Engineer: This site sets greasy methionines and phenylalanines among charged lysines, so a binder has to cover the former without stranding the latter. The target is a bacterial DUF1330 domain-containing protein, and the binder is a 74-residue helical minibinder.

Target sequence: MKKKKAIVIISATFRPQGMHTPEFKEYSRRSNANGKAHGGKVLQKFKVLKNLGGGALPHMVMVVEYPSLEHAESTFNSKEYKAILPLRDAALSDVNILTTESINK

Starting binder: MPEMTEEEREERERELEEKITEVGDKLIDKGAPEELMSVVIDYWMLLIDDDSGEDVVEIIEELLEALEELLEKA

The two are predicted to dock like this:
């Protein structure tokens, strides 16, 4: 059976004091390296302007493609990713890492 | 062209990060957190998407310059 590529949608919200600190810089660098090591390719990055629905307002959204769902899960379950969680927690108040499946054919 | 050693790069990076923290704190104190966030995102996202091996120190220097300009306007 041929594996389908997986799309991961990531949103994040800065802590007010975390957005200009070295913890976010280091988290970003190591998170990107970990993603690449597991086959991840950043397709798009977005700066969020508004939530017109009135709910939570993330500051950033990223779209990342992996060769399979297994690769995506491996990325965020890795020892390397777990090691940078304290950096993430210092810089970001909220993070969503959403694995998705396309509805269309 | 003269190049920095790895130790010199790491030390410079630390110096820049201290300065960025100080300027960022001042921008928050002056009530400009949205402007701070906008500038920070532009530069930090370069680190995420950089497959070219772009110089991290240069990116951080550009961030500091952008923040200092923002602080002067605030």
């Amino acid at each position: 059976m041929k594996k389908k590529k997986a799309i991961v949608i990531i949103s994040a919200t800065f802590r007010p004091q975390g957005m200009h600190t070295p913890e976010f810089k280091e988290y970003s660098r190591r998170s990107n390296a970990n993603g690449k090591a597991h086959g991840g390719k950043v397709l798009q990055k977005f700066k969020v302007l508004k939530n017109l629905g009135g709910g939570a307002l993330p500051h950033m959204v990223m779209v990342v493609e992996y060769p399979s769902l297994e690769h995506a899960e491996s990325t965020f379950n890795s020892k390397e990713y777990k090691a940078i969680l304290p950096l993430r927690d210092a810089a970001l108040s909220d993070v969503n890492i959403l694995t998705t499946e396309s509805i269309n054919k | 062209m003269p190049e920095m050693t790895e130790e010199e790069r790491e030390e410079r990076e630390r110096e820049l990060e201290e300065k960025i923290t100080e300027v960022g704190d001042k921008l928050i104190d002056k009530g400009a957190p949205e402007e701070l966030m906008s500038v920070v995102i532009d530069y930090w996202m370069l680190l995420i998407d950089d497959d070219s091996g772009e110089d991290v120190v240069e990116i951080i220097e550009e961030l500091l310059e952008a923040l200092e300009e923002l602080l002067e306007k605030a």

Analyst: The binder's second helix lies across the target's Phe14, Met19, Met60 and Met62, while its first faces the target's His20 and Lys25. Every structure and outcome here is computed, so however plausible, none is a measurement.

Engineer: The first step is Glu17Lys with Asp49Gly. True or false: this would favor binding.

Analyst: False; it is predicted to disfavor binding, and the model cannot place the variant reliably. The binder's Glu17 forms a salt bridge with target Lys25, and its Asp49 with target Lys45. Both acids go, and the new lysine may repel target Lys25, but this step cannot separate the mutations.

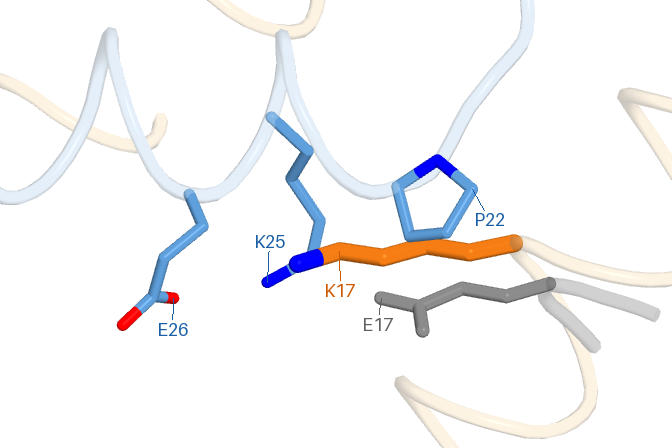
Glu17Lys overlaid on the earlier pose near target Pro22 and Lys25, with the old side chain gray, the new one orange and target residues blue. These views use one predicted model apiece and draw its polar contacts as dashes; the discussion ignores those that don't recur across predictions.

Engineer: Back on the starting design, characterise the outcome of Ile48Gly.

Analyst: Impaired binding is predicted, with no dependable placement. Ile48, in the loop after the binder's second helix, rests against target Ser28 and Met62, and its backbone hydrogen-bonds to target Asn32. Glycine probably leaves that surface uncovered and loosens the loop.

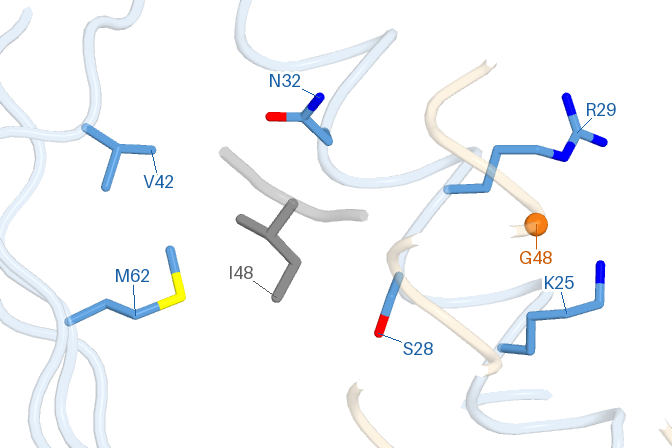
Ile48Gly overlaid on the earlier pose near target Ser28, Asn32 and Met62.

Engineer: After Met37Val and Leu46Phe, how well does it bind?

Analyst: Probably less well, and its position becomes uncertain. In the binder's second helix, Met37 reaches target Phe14, Met19 and His59, whereas Leu46 only grazes target Lys45. Valine's shorter reach is a plausible cause, though the phenylalanine could contribute.

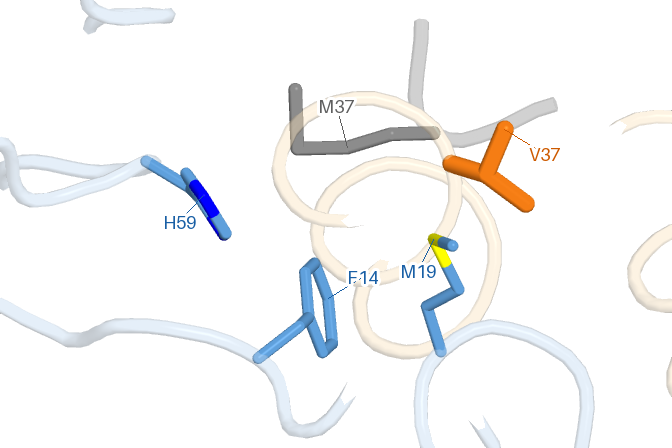
Met37Val overlaid on the earlier pose near target Phe14, Met19 and His59.

Engineer: Is the Met45Asp variant a tighter or a looser binder?

Analyst: Looser, by prediction, without a trustworthy pose. The binder's Met45 lies against Lys45, Met60 and Met62 on the target's strands. Aspartate is short and costly to strip of water, so it likely suits this greasy patch poorly despite the nearby lysine.

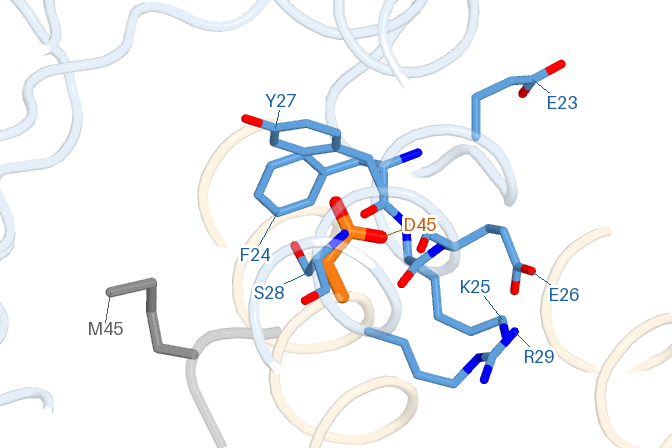
Met45Asp overlaid on the earlier pose, with target residues Glu23 through Arg29 drawn.

Engineer: With Asp25Asn and Ile48Val, does it bind more or less avidly?

Analyst: Less avidly, the model suggests, and no clear arrangement emerges. Asp25, in the binder's first helix, hydrogen-bonds to target His20 and here loses its charge. Valine also trims the side chain that touches target Met62. Either could matter.

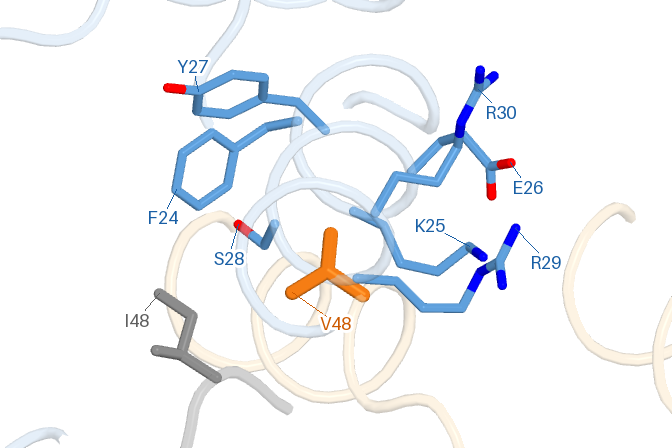
Ile48Val overlaid on the earlier pose near target Phe24, Lys25 and Ser28.

Engineer: Might Leu36Tyr with Asp42Asn be expected to bind more poorly?

Analyst: Yes, poorer binding is expected, with the docking in doubt. In the binder's second helix, Leu36 nestles against target Met19 and His20, and Asp42 pairs with target Lys47. Tyrosine may crowd the loop, and neutral asparagine cannot form the salt bridge; their shares are unknown.

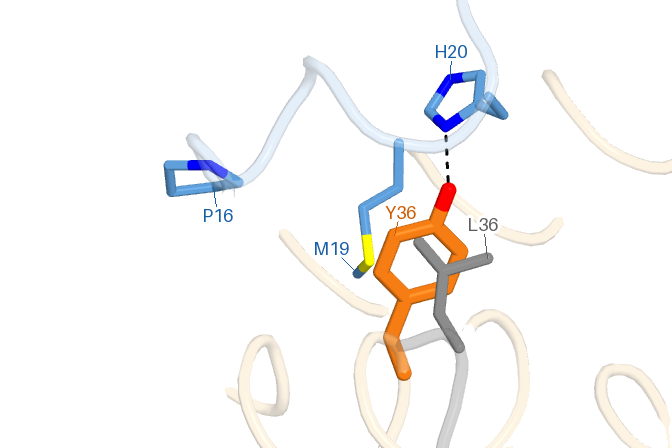
Leu36Tyr near target Pro16, Met19 and His20.

Engineer: True or false: Glu17Val would favor binding.

Analyst: False; the prediction is weaker binding and no settled pose. The binder's Glu17 touches target Pro22 as well as pairing with target Lys25. Valine adds no positive charge, so simply losing the acid may be enough to hurt, though valine also suits helices less well.

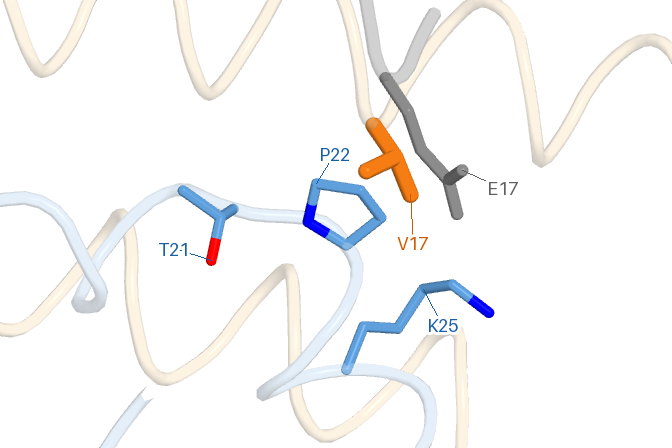
Glu17Val overlaid on the earlier pose near target Thr21, Pro22 and Lys25.

Engineer: How would you characterise the outcome of Leu47Phe?

Analyst: Essentially unchanged binding is predicted. At the end of the binder's second helix, either side chain leans on target Lys25, whose hydrocarbon stem can apparently accommodate both. The binder's Asp49 gains a backbone hydrogen bond to target Lys36, without evident benefit. Leucine stays.

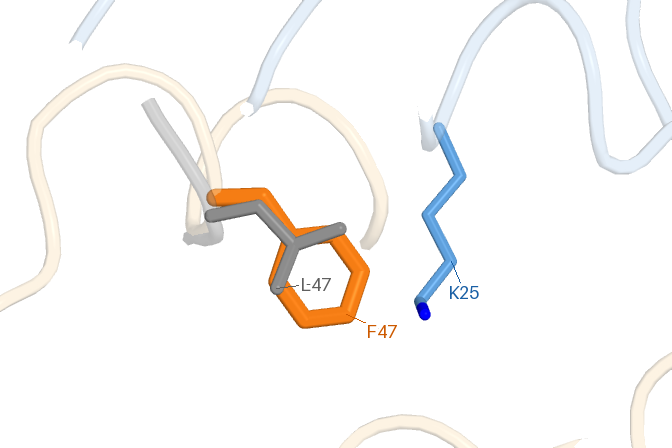
Leu47Phe beside target Lys25.

Engineer: How well does it bind after Glu13Lys?

Analyst: Probably less well, and the model loses confidence in where it sits. The binder's Glu13, a helical turn from Glu17, also forms a salt bridge with target Lys25. Reversing its charge presumably turns attraction into repulsion.

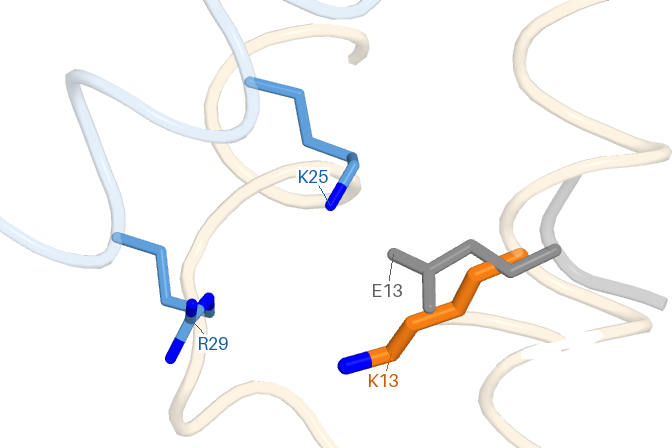
Glu13Lys overlaid on the earlier pose near target Lys25 and Arg29.

Engineer: Does Glu17Arg with Ser38Thr make a tighter or a looser binder?

Analyst: A looser one is predicted, with no reliable placement. Arginine replaces the acid facing target Lys25, in keeping with the earlier losses there. The binder's Ser38 hydrogen-bonds to target Lys47; threonine retains a hydroxyl but adds a methyl, and its own effect is unresolved.

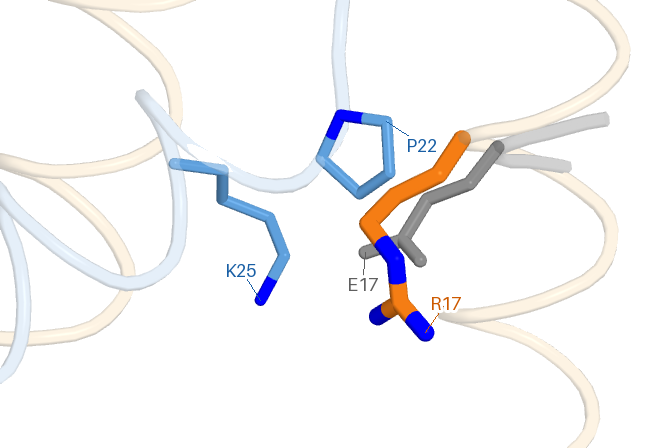
Glu17Arg overlaid on the earlier pose near target Pro22 and Lys25.

Engineer: After Ile41Lys and Asp50Ala, is binding more or less avid?

Analyst: Less avid, it seems from the model, which finds no convincing pose. Ile41, midway along the binder's second helix, fits against target Phe14, Lys47 and Met60, while the loop residue Asp50 merely brushes target Lys36. Burying a positive charge is the likelier problem, though it is not isolated.

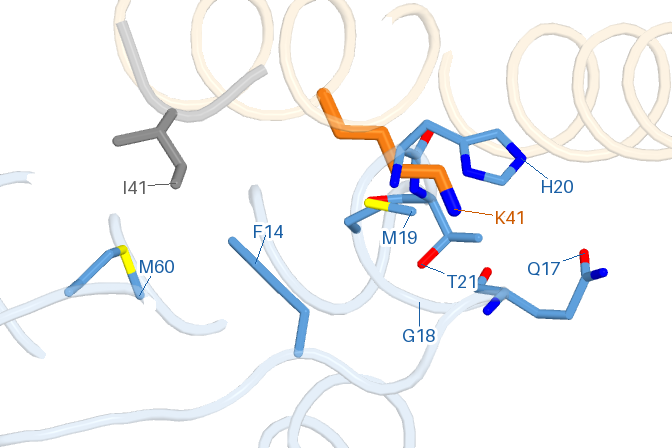
Ile41Lys overlaid on the earlier pose near target Phe14, Met19 and Met60.

Engineer: Might Asp51Ala be expected to bind more poorly?

Analyst: No; predicted binding is similar. Asp51, in the binder's loop, has only glancing contact with target Lys36, and alanine makes no lasting contact. An acid at the fringe apparently contributes little. The mutation is not kept.

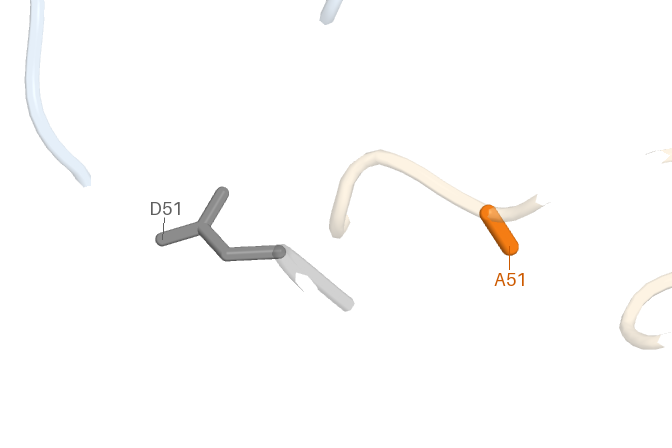
Asp51Ala, with the old binder laid onto the new pose and no target residue close enough to draw.

Engineer: True or false: Glu17Lys with Ile41Val would favor binding.

Analyst: False; it should disfavor binding, and the computed pose is unreliable. The binder again loses Glu17's salt bridge to target Lys25, while valine offers less bulk to target Phe14 and Met60. With the charge reversal present, this says little about valine alone.

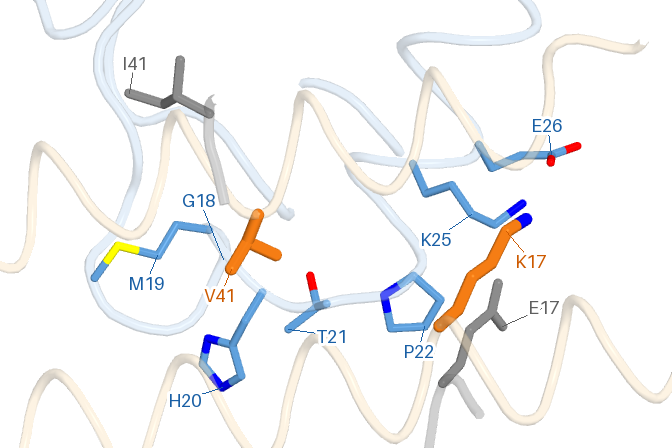
Ile41Val and Glu17Lys overlaid on the earlier pose near target Met19, His20, Pro22 and Lys25.

Engineer: Characterise the outcome of Pro33Ile.

Analyst: Binding is predicted to stay about the same. Pro33, at the start of the binder's second helix, skims target Met19, and isoleucine settles against target Pro16 instead. That contact alone seems to add little, so the starting design remains the best design so far.

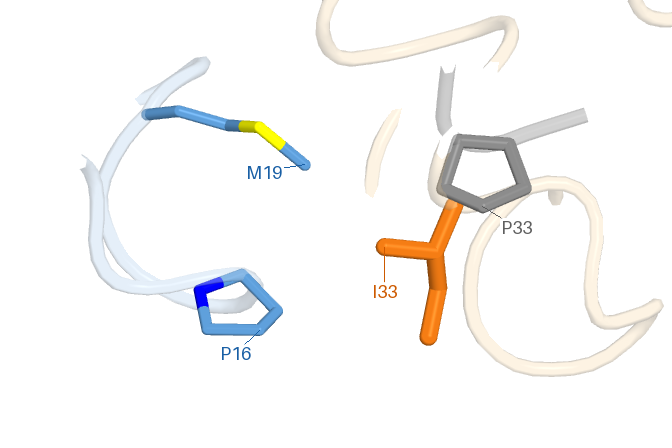
Pro33Ile near target Pro16 and Met19.

Engineer: How well does it bind with Asp25Asn alone?

Analyst: Probably less well, again without a secure pose. Asparagine is close in size to the binder's Asp25, but a neutral amide may be a weaker hydrogen-bond partner for target His20. This mutation could account for the earlier loss alongside Ile48Val, leaving that valine's effect open.

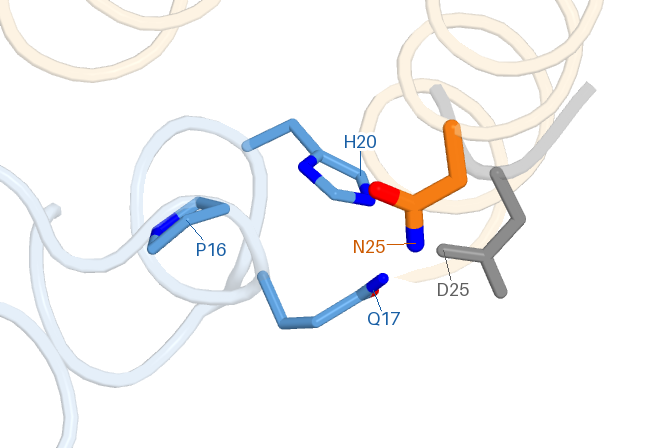
Asp25Asn overlaid on the earlier pose near target Pro16, Gln17 and His20.

Engineer: Is the variant with Glu17Asp and Pro33Thr tighter or looser?

Analyst: Far tighter, by prediction, and it becomes the best design so far. The binder's Asp17 keeps the salt bridge to target Lys25 and the contact with target Pro22, while Thr33 meets target Pro16. Elsewhere, the binder's Met37 gains target Pro16, its Met45 gains target Phe46, and its Ile48 loses target Ser28. The shorter acid may let the helices seat differently, but neither mutation can claim the credit, and the contacts do not fully explain so large a gain.

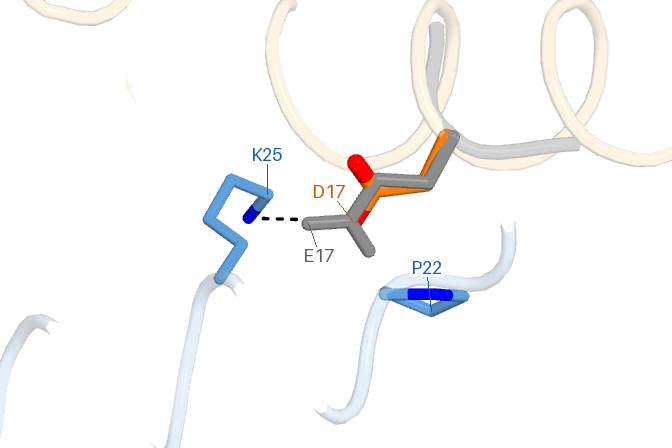
Glu17Asp near target Pro22 and Lys25.

Engineer: With both carried forward, does Met45Val bind more or less avidly?

Analyst: Less avidly, the prediction says. The binder's Met45 now touches target Lys45, Phe46 and Met60, with a backbone hydrogen bond to that lysine; valine keeps only a packing contact with the lysine. The binder's Ile41 picks up target Met60, but its Met37 loses target Pro16, its Trp44 loses target Phe14, and its Asp51 loses a salt bridge to target Lys36. Since aspartate also fares worse here, length seems to matter along with greasiness. Methionine stays.

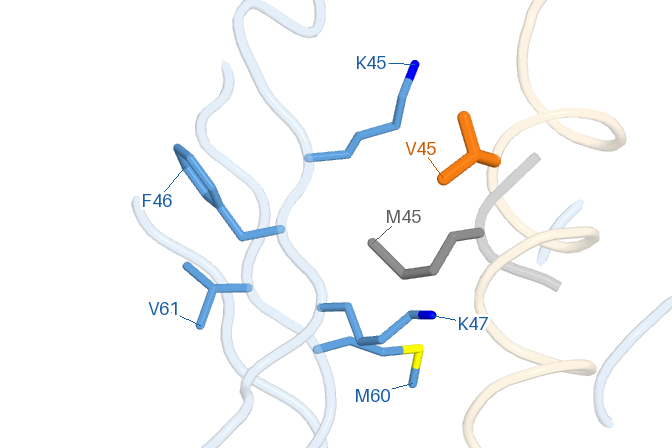
Met45Val near target Lys45, Phe46 and Met60.

Engineer: Might adding Asp49Gly to the best design so far be expected to weaken binding?

Analyst: No; it should bind better, and the mutation is kept. By now the binder's Asp49 has only faint contact with target Asn32 and Lys45. Glycine makes a backbone hydrogen bond to target Asn32, the binder's Leu47 makes one to target Ser28, and its Val56 reaches target Lys25. Some contacts go: binder Ile20 with target His20, binder Leu36 with target Met19, and binder Asp51 with target Lys36. Glycine's flexibility may let the loop settle closer. In the first step it comes with Glu17Lys and removes a salt bridge, so context may explain the difference.

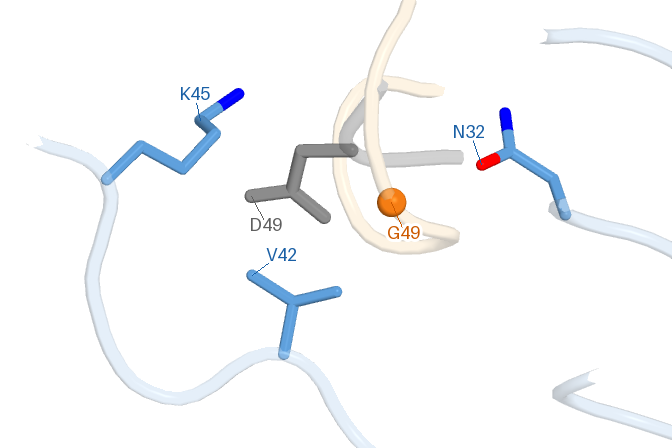
Asp49Gly near target Asn32, Val42 and Lys45.

Engineer: True or false: on top of that, Ile28Tyr would favor binding.

Analyst: True, as predicted, and it is carried forward. Ile28, in the binder's first helix, touches target Gln17. Tyrosine holds that contact and extends to target Pro16. Aromatic rings often sit well against proline, which may explain the gain.

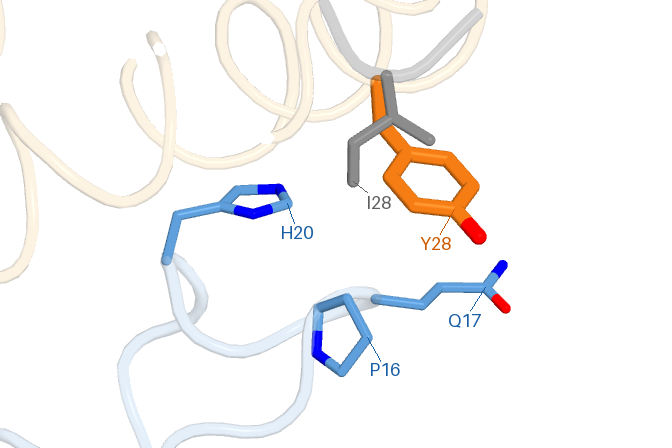
Ile28Tyr near target Pro16, Gln17 and His20.

Engineer: Which design is best overall?

Analyst: The one carrying Glu17Asp, Ile28Tyr, Pro33Thr and Asp49Gly. It is predicted to bind far better than the start, with a confidently modelled interface.

Final binder: MPEMTEEEREERERELDEKITEVGDKLYDKGATEELMSVVIDYWMLLIGDDSGEDVVEIIEELLEALEELLEKA

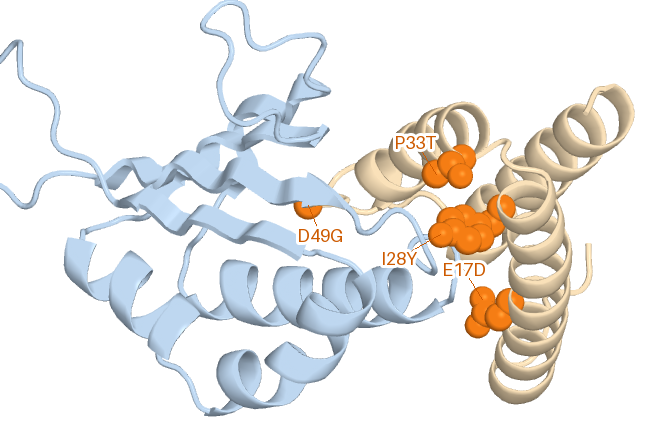
The whole final complex, with the target pale blue, the binder pale orange and side chains that differ from the start as orange spheres.

Engineer: So what does this target want from a binder?

Analyst: The predictions favor a hydrophobic center with well-placed acids around it. The binder's Met37, Val40, Ile41, Trp44, Met45 and Ile48 cover the patch formed by target Phe14, Met19, Phe24, Met60 and Met62. Single mutations support a long nonpolar side chain at binder position 45 and a substantial one at 48; the case for the others rests on paired mutations or contacts alone.

Around that center, the predictions favor acids at binder positions 13 and 17 facing target Lys25, and aspartate at 25 for target His20. The binder's Ser38 and Asp42 engage target Lys47, though neither is changed alone. At the edges, tyrosine at binder position 28 suits target Pro16, and glycine at 49 suits target Asn32 once Asp17 and Thr33 are present. Binder positions 33, 47 and 51 each tolerate a substitution.

What the predictions disfavor is positive charge facing target Lys25, neutral replacements for the acids at binder positions 17 and 25, and short or charged side chains in the hydrophobic center.